Changing an antibody against thioredoxin, step by step

The starting design is an antibody Fv that sits against a thioredoxin from Opitutaceae, with its heavy chain over a helix and the neighboring loops. Structures and outcomes here are computed, not measured: each change in binding reflects how a structure prediction model scores that variant's interface.

Target: MESTSSLVSHATVADFASVALDASADRLVLVDFWAGWCGPCKAMSPVLDEIASTHPDTVKVVKVDVDSEQKLALDHGIRALPTLLLIKDRAVVKQLVGLQSAAAISEAVAAA

Starting design: VH: EVQLVQSGPELKKPGASVKVSCKASGYTFKSFPLNWVRQAPGQGLEWMGWINTKTGEPTYADDFKGRFVFSLDTSVSTAYLQISSLKAEDTAVYYCERVFEDDNWGQGTLVTVSS VL: DIQVTQSPSSLSASVGDRVTITCITSTDDITARNWYQQKPGKVPKLLISGATSLLPGVPSRFSGSGSGTDFTLTISSLQPEDVATYYCLQGKSGIWTFGQGTKVEIK

Backbone model:
Amino acid sequence: MESTSSLVSHATVADFASVALDASADRLVLVDFWAGWCGPCKAMSPVLDEIASTHPDTVKVVKVDVDSEQKLALDHGIRALPTLLLIKDRAVVKQLVGLQSAAAISEAVAAA
Amino acid sequence: EVQLVQSGPELKKPGASVKVSCKASGYTFKSFPLNWVRQAPGQGLEWMGWINTKTGEPTYADDFKGRFVFSLDTSVSTAYLQISSLKAEDTAVYYCERVFEDDNWGQGTLVTVSS
Amino acid sequence: DIQVTQSPSSLSASVGDRVTITCITSTDDITARNWYQQKPGKVPKLLISGATSLLPGVPSRFSGSGSGTDFTLTISSLQPEDVATYYCLQGKSGIWTFGQGTKVEIK
């Protein structure tokens, strides 16, 4: 759903603290480290869009394009793509590496 | 095919400088950061730092701030490690490593520092 | 700085044995938990990222587990080609540290 773009935020090194960490006080923040050249990353995007649209009060999706944000990615230990970080109260509570199904992401969200 | 080909072995005296190259091919050089990793003979791996291939900005581990300089020449898809004021304890194999996809390492460059 | 202890420093086991290597860190807020293999005379190879995720081409007998300060690499049935030194890598805020390594040999 292209209409979910306003519900999915994009972050850079300059605004990550505001967009992801501060926001994680109110909602579980899912940070998706991706790149345009990454096929599995693009396959996961619709799943994240759906989650953002169906749980807007409890979940926030933030995307980081590592093609332009190498430092932000490596500061968070990202070594492979896609990687999804679940952040709550400014702390990473879960990391999911590689392509994830809707069921796997939903299970991780529920357990967070 | 992704390849990282490093320059050949170096034999240096203390106080000299060395520049190790890491030439990349088979991928978009500026899309993937590069790590530098050192391994002294018979010893373990040491992460030295990384270089942002989009911006050219390096990050160094504390022990490698000073005499160690990472740089790039993006026109030839090549990263460089320069070590100045060489010491005997700089004797090691130096590796470059590409991240963000399948793990790819250069073949390593032996730098030997002896008087 | 993050202190890391990798244990054991070396081990000798028989083909078919289960082998476990452990890294313990001084803090649980680390952002990278990776395992590398270096066979004699070869360049290192990343086996596991994110504590549990195997890289493509890594045999399924390798597995990783753990979170917080304690994470492990397990080889469920040691094979002759697994003779190598294994290193954990952990990091925080863009700074990483390798464990000192564990040399695995066959009896």

Numbering is sequential along each chain. H: and L: mark the antibody's heavy and light chains, and unprefixed residues are the target's. CDR-H1 meets the loop residue W37, CDR-H2 covers helical Q70, K71 and L74, and CDR-H3 lies by R79, which forms a salt bridge with H:E97. The light chain spans L74 through G77 and reaches V97 on a strand. Each step is compared with the baseline, the best design so far.

The first step changes F to L at position H:100 and T to I at L:31, and scores level with the baseline. The leucine in CDR-H3 trades Q70 and L74 for I78 but keeps the backbone hydrogen bond to R79, while L:31 still touches H76. The starting design stays.

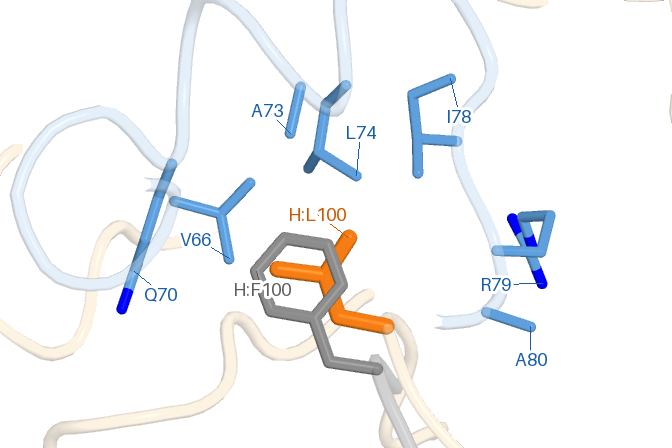
F to L at H:100 near V66, A73, I78 and R79, with the old side chain gray, the new one orange and target residues blue. Only one of the repeated predictions is pictured each time, with dashes for its possible hydrogen bonds; some don't hold up in repeat predictions, and the text doesn't count them.

Next come F to L at H:32, N to F at H:52 and E to D at H:101. The score falls far below the baseline. H:L32 still meets W37, but the shorter H:D101 loses it. H:F52 spreads across Q70, K71 and L74 while H:W50 loses Q70 and K71, so the new ring may be displacing a useful neighbor.

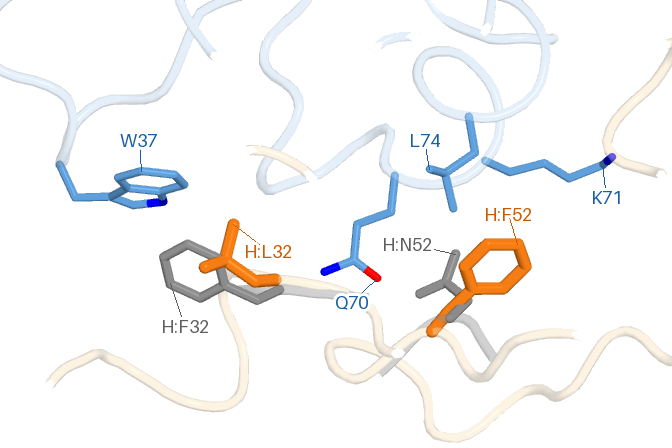
N to F at H:52 and F to L at H:32, with W37, Q70, K71 and L74.

With F to H at H:32 and W to F at L:96, the design scores above the baseline and replaces it. The histidine keeps W37. The smaller ring in CDR-L3 keeps G77 and gives up L74, whose backbone now hydrogen-bonds to that of L:G94. H:F100 also swaps Q70 for W37. Less bulk may let the loops settle closer, though neither change is tested alone.

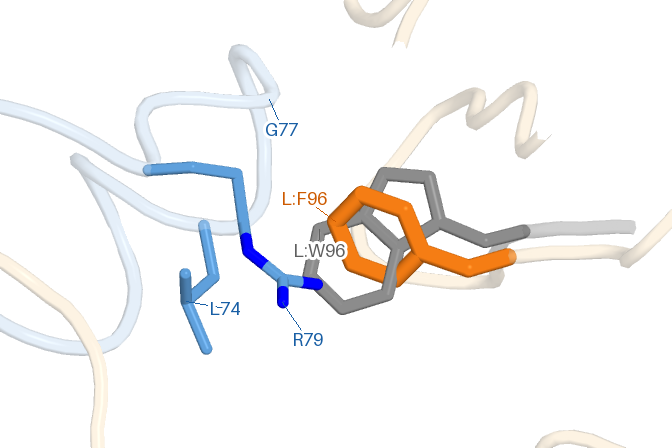
W to F at L:96, with L74, G77 and R79.

K to R at H:54, A to F at L:32 and K to P at L:92 together score below the new baseline. Arginine preserves lysine's salt bridge with D67, L:F32 adds R79 to its G77 contact, and L:92 has no lasting contact either way. The contacts leave the drop unexplained.

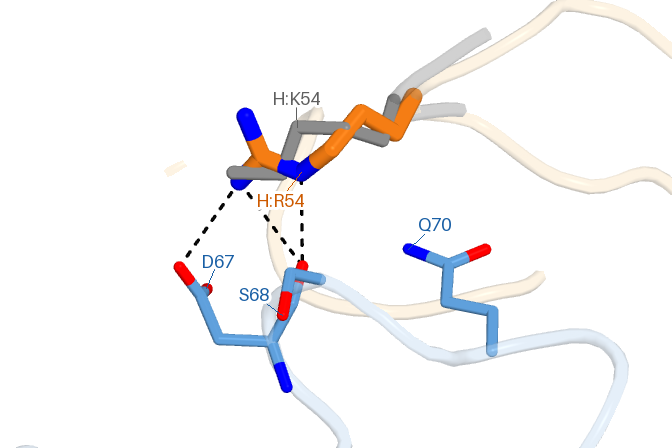
K to R at H:54, with D67, S68 and Q70.

Pairing K to T at H:30 with A to F at L:32 lands below the baseline. H:30 bonds to Q70 through its backbone, so that link survives the swap. The phenylalanine reaches G77 and R79, but its neighbor L:T31 comes off H76.

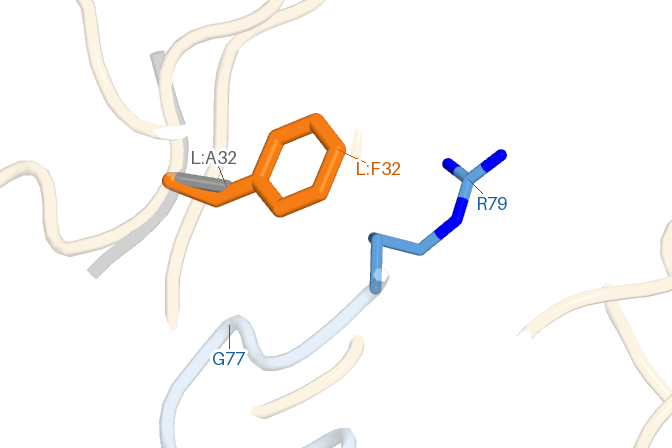
A to F at L:32, with G77 and R79.

The next step combines K to R at H:54 with A to F at L:32, and scores far below the baseline. The D67 salt bridge holds, L:F32 touches only G77, and L:G94 gains a hydrogen bond to D75. Nothing here accounts for so large a fall.

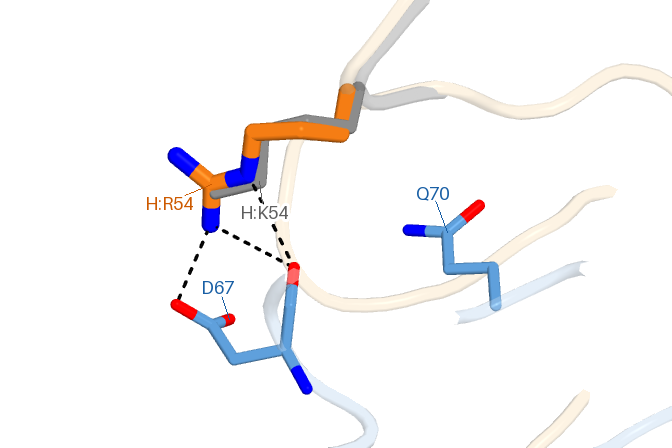
K to R at H:54, with D67 and Q70.

A to F at L:32 alongside K to P at L:92 comes in below the baseline. The ring now extends over H76, G77, I78, T83 and Q95, while H:V99 loses R79 and L:T31 loses H76. Every variant carrying L:F32 has scored lower, which suggests that bulk fits poorly beside G77, although the change never appears alone.

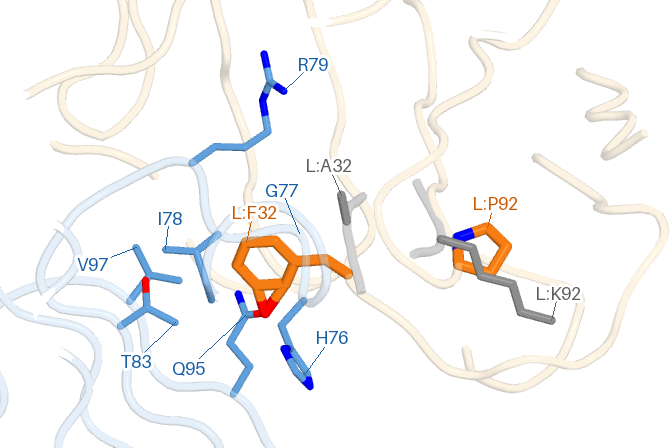
A to F at L:32 and K to P at L:92, with H76, G77, I78, R79, T83 and Q95.

Changing F to L at H:100, E to T at H:101 and S to R at framework position L:49 puts the score far below the baseline. The leucine gives up W37, A73, L74 and L81, threonine keeps W37, and arginine settles against A80 and V97. Leucine was tolerated earlier, so the cause may lie in the combination, or in placing a charge against nonpolar residues.

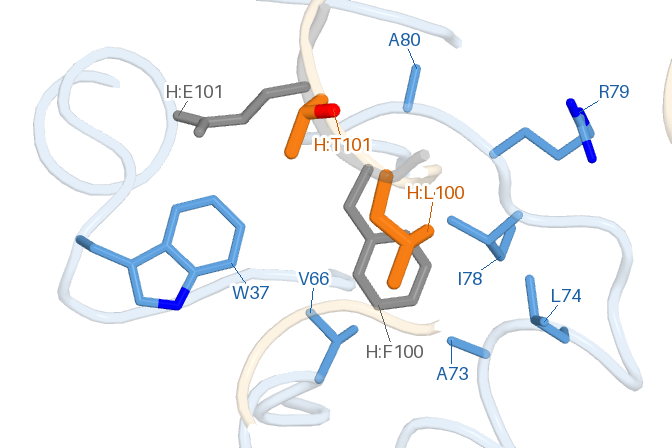
F to L at H:100 and E to T at H:101, with W37, V66, I78 and R79.

S to F at L:53 and L to I at L:89 leave the score about even with the baseline, which stays. The ring in CDR-L2 adds A80 and G98 to its V97 contact, L:89 loses a faint touch on R79, and L:G94 loses its bond to L74. Covering more of this edge brings no evident net gain.

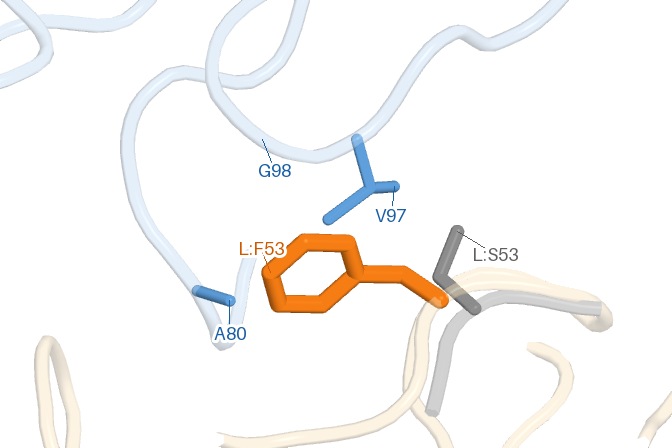
S to F at L:53, with A80, V97 and G98.

For S to I at H:31 with S to A at L:53, the result is far below the baseline. Isoleucine keeps W37 but rests against D67 without serine's hydrogen bond, and a nonpolar group beside a carboxylate is plausibly costly. L:A53 still meets V97. Elsewhere, H:K54 sits less snugly on D67 and the bond from L:G94 to L74 disappears.

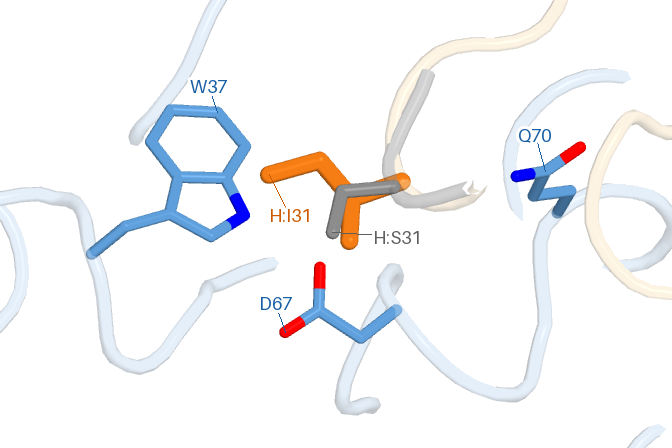
S to I at H:31, with W37, D67 and Q70.

S to R at H:31, F to I at H:100 and N to Q at L:34 score above the baseline, and all are carried forward. Arginine keeps W37 without the D67 hydrogen bond, so that bond looks dispensable. Isoleucine lies against V66, L74, I78, R79 and L81, giving up W37, A73 and the backbone bond to R79. Where asparagine only grazed R79, the longer glutamine hydrogen-bonds to it, and L:T31 gains a bond to the D75 backbone. A closer hold on R79 may explain the gain, but the changes cannot be separated.

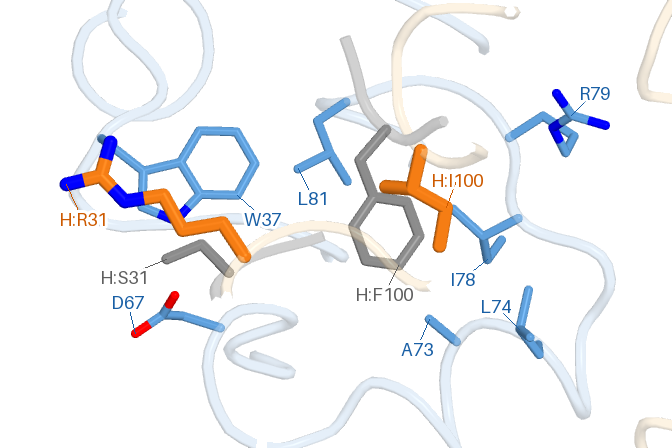
F to I at H:100 and S to R at H:31, with W37, D67, L74, I78, R79 and L81.

P to L at H:33 with I to T at H:51 drops far below this baseline. Leucine meets Q70 and L74 as proline did, and H:51 remains marginal to the interface, yet H:I100 loses I78 and R79. Perhaps the rigid proline or the nonpolar isoleucine helps hold the loops in shape.

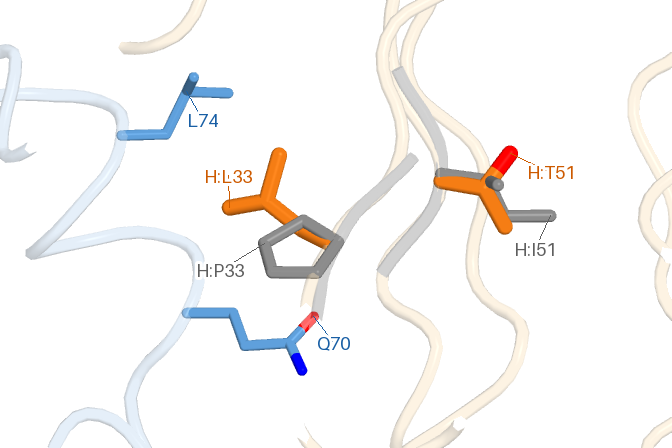
P to L at H:33 and I to T at H:51, with Q70 and L74.

Another step takes P to N at H:33, I to V at H:51 and G to K at L:94, scoring far below the baseline. The model cannot place this variant reliably, so its contacts are unknown. It replaces both the proline that met Q70 and L74 and a flexible glycine near L74 and D75, and either loss could disturb the fit.

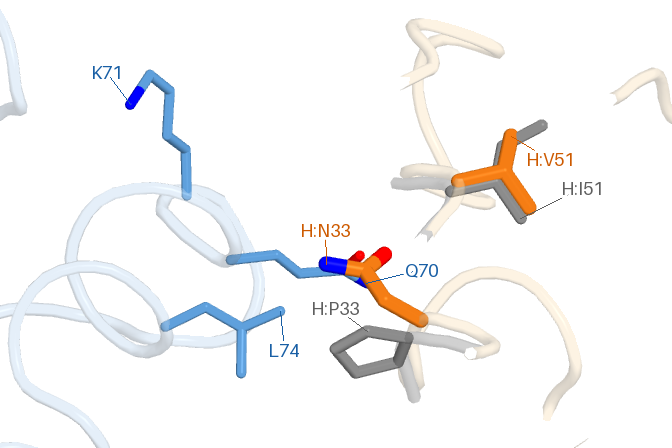
P to N at H:33 and I to V at H:51, laid onto the earlier design's pose, with Q70, K71 and L74.

W to L at H:50, T to H at H:53 and I to M at H:100 give a score far below the baseline. The predicted docking is too uncertain to read. All the replaced residues had jobs: tryptophan covered the helix, threonine hydrogen-bonded to Q70, and isoleucine lay between V66 and L81. No single change can take the blame.

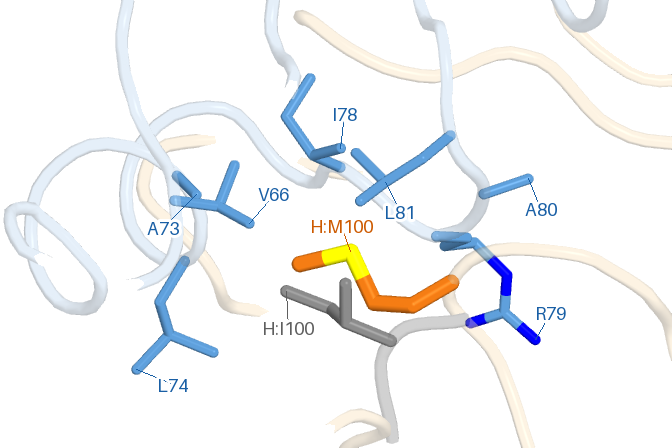
I to M at H:100, with V66, L74, I78, R79 and L81.

Returning R to S at H:31, with E to S at H:101 and D to T at H:102, roughly ties the baseline, which is kept. H:S31 regains its bond to D67. H:101 moves from A80 and L81 to W37, and both new CDR-H3 residues make backbone hydrogen bonds with R79. H:I100 loses I78 and R79, so gains and losses may cancel.

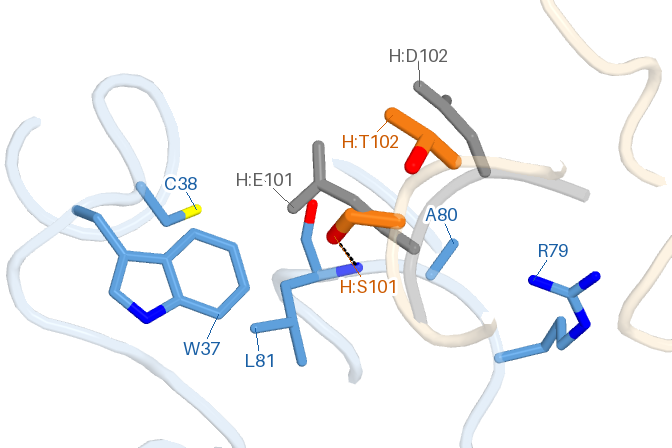
E to S at H:101 and D to T at H:102, with W37, R79, A80 and L81.

H to Y at H:32 plus R to I at H:98 scores far below the baseline. The antibody shifts on the target, and the tyrosine leaves W37 and only brushes Q70. H:E97 loses its salt bridge with R79, H:V99 also leaves R79, and H:N52 leaves Q70. H:R98 had hardly met the target, so any role it plays is probably in supporting CDR-H3.

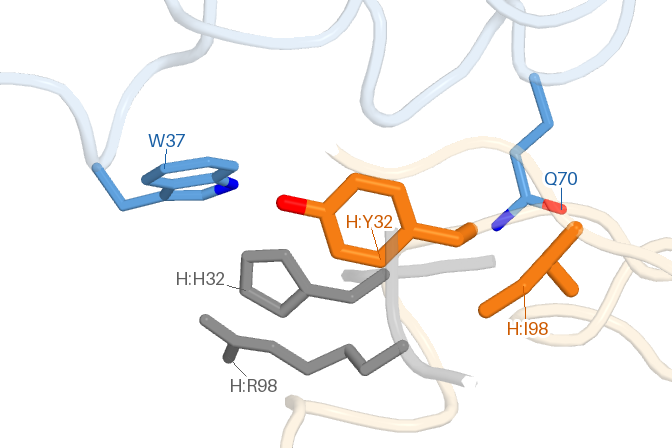
H to Y at H:32 and R to I at H:98, with W37 and Q70.

The best design overall carries H:R31, H:H32, H:I100, L:Q34 and L:F96. It scores far above the start, and its interface is predicted with confidence.

Final design: VH: EVQLVQSGPELKKPGASVKVSCKASGYTFKRHPLNWVRQAPGQGLEWMGWINTKTGEPTYADDFKGRFVFSLDTSVSTAYLQISSLKAEDTAVYYCERVIEDDNWGQGTLVTVSS VL: DIQVTQSPSSLSASVGDRVTITCITSTDDITARQWYQQKPGKVPKLLISGATSLLPGVPSRFSGSGSGTDFTLTISSLQPEDVATYYCLQGKSGIFTFGQGTKVEIK

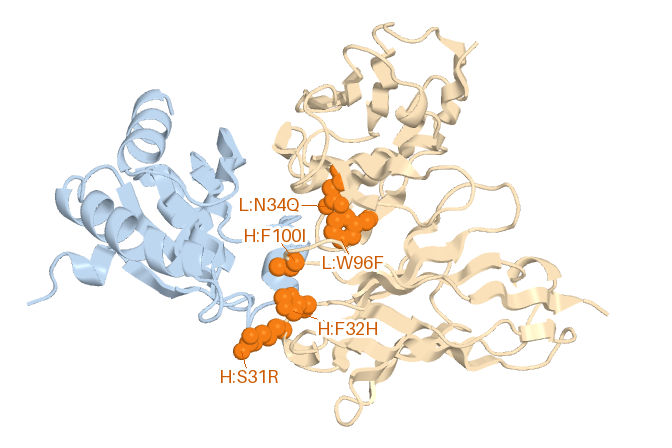
The whole final complex, with the target pale blue, the binder pale orange and side chains that differ from the start as orange spheres.

For this target, the predictions favor surrounding R79 with acidic and polar partners: salt bridges from H:E97 and H:D103, and hydrogen bonds from L:Q34 and L:Y36. The nonpolar patch of V66, L74, I78 and L81 suits a hydrophobic residue at H:100, isoleucine in the best design. The helix favors proline at H:33, a broad aromatic at H:50, and small polar residues at H:52 and H:53 beside Q70. W37 pairs well with histidine at H:32, and D67 with lysine at H:54 and a polar or charged H:31.

The predictions argue against bulk at L:32 or H:52, a nonpolar H:31, and disturbing H:P33 or the residues around the R79 salt bridges. These lessons are inferred from changes made in groups, but across them, extra contact alone does not predict tighter binding.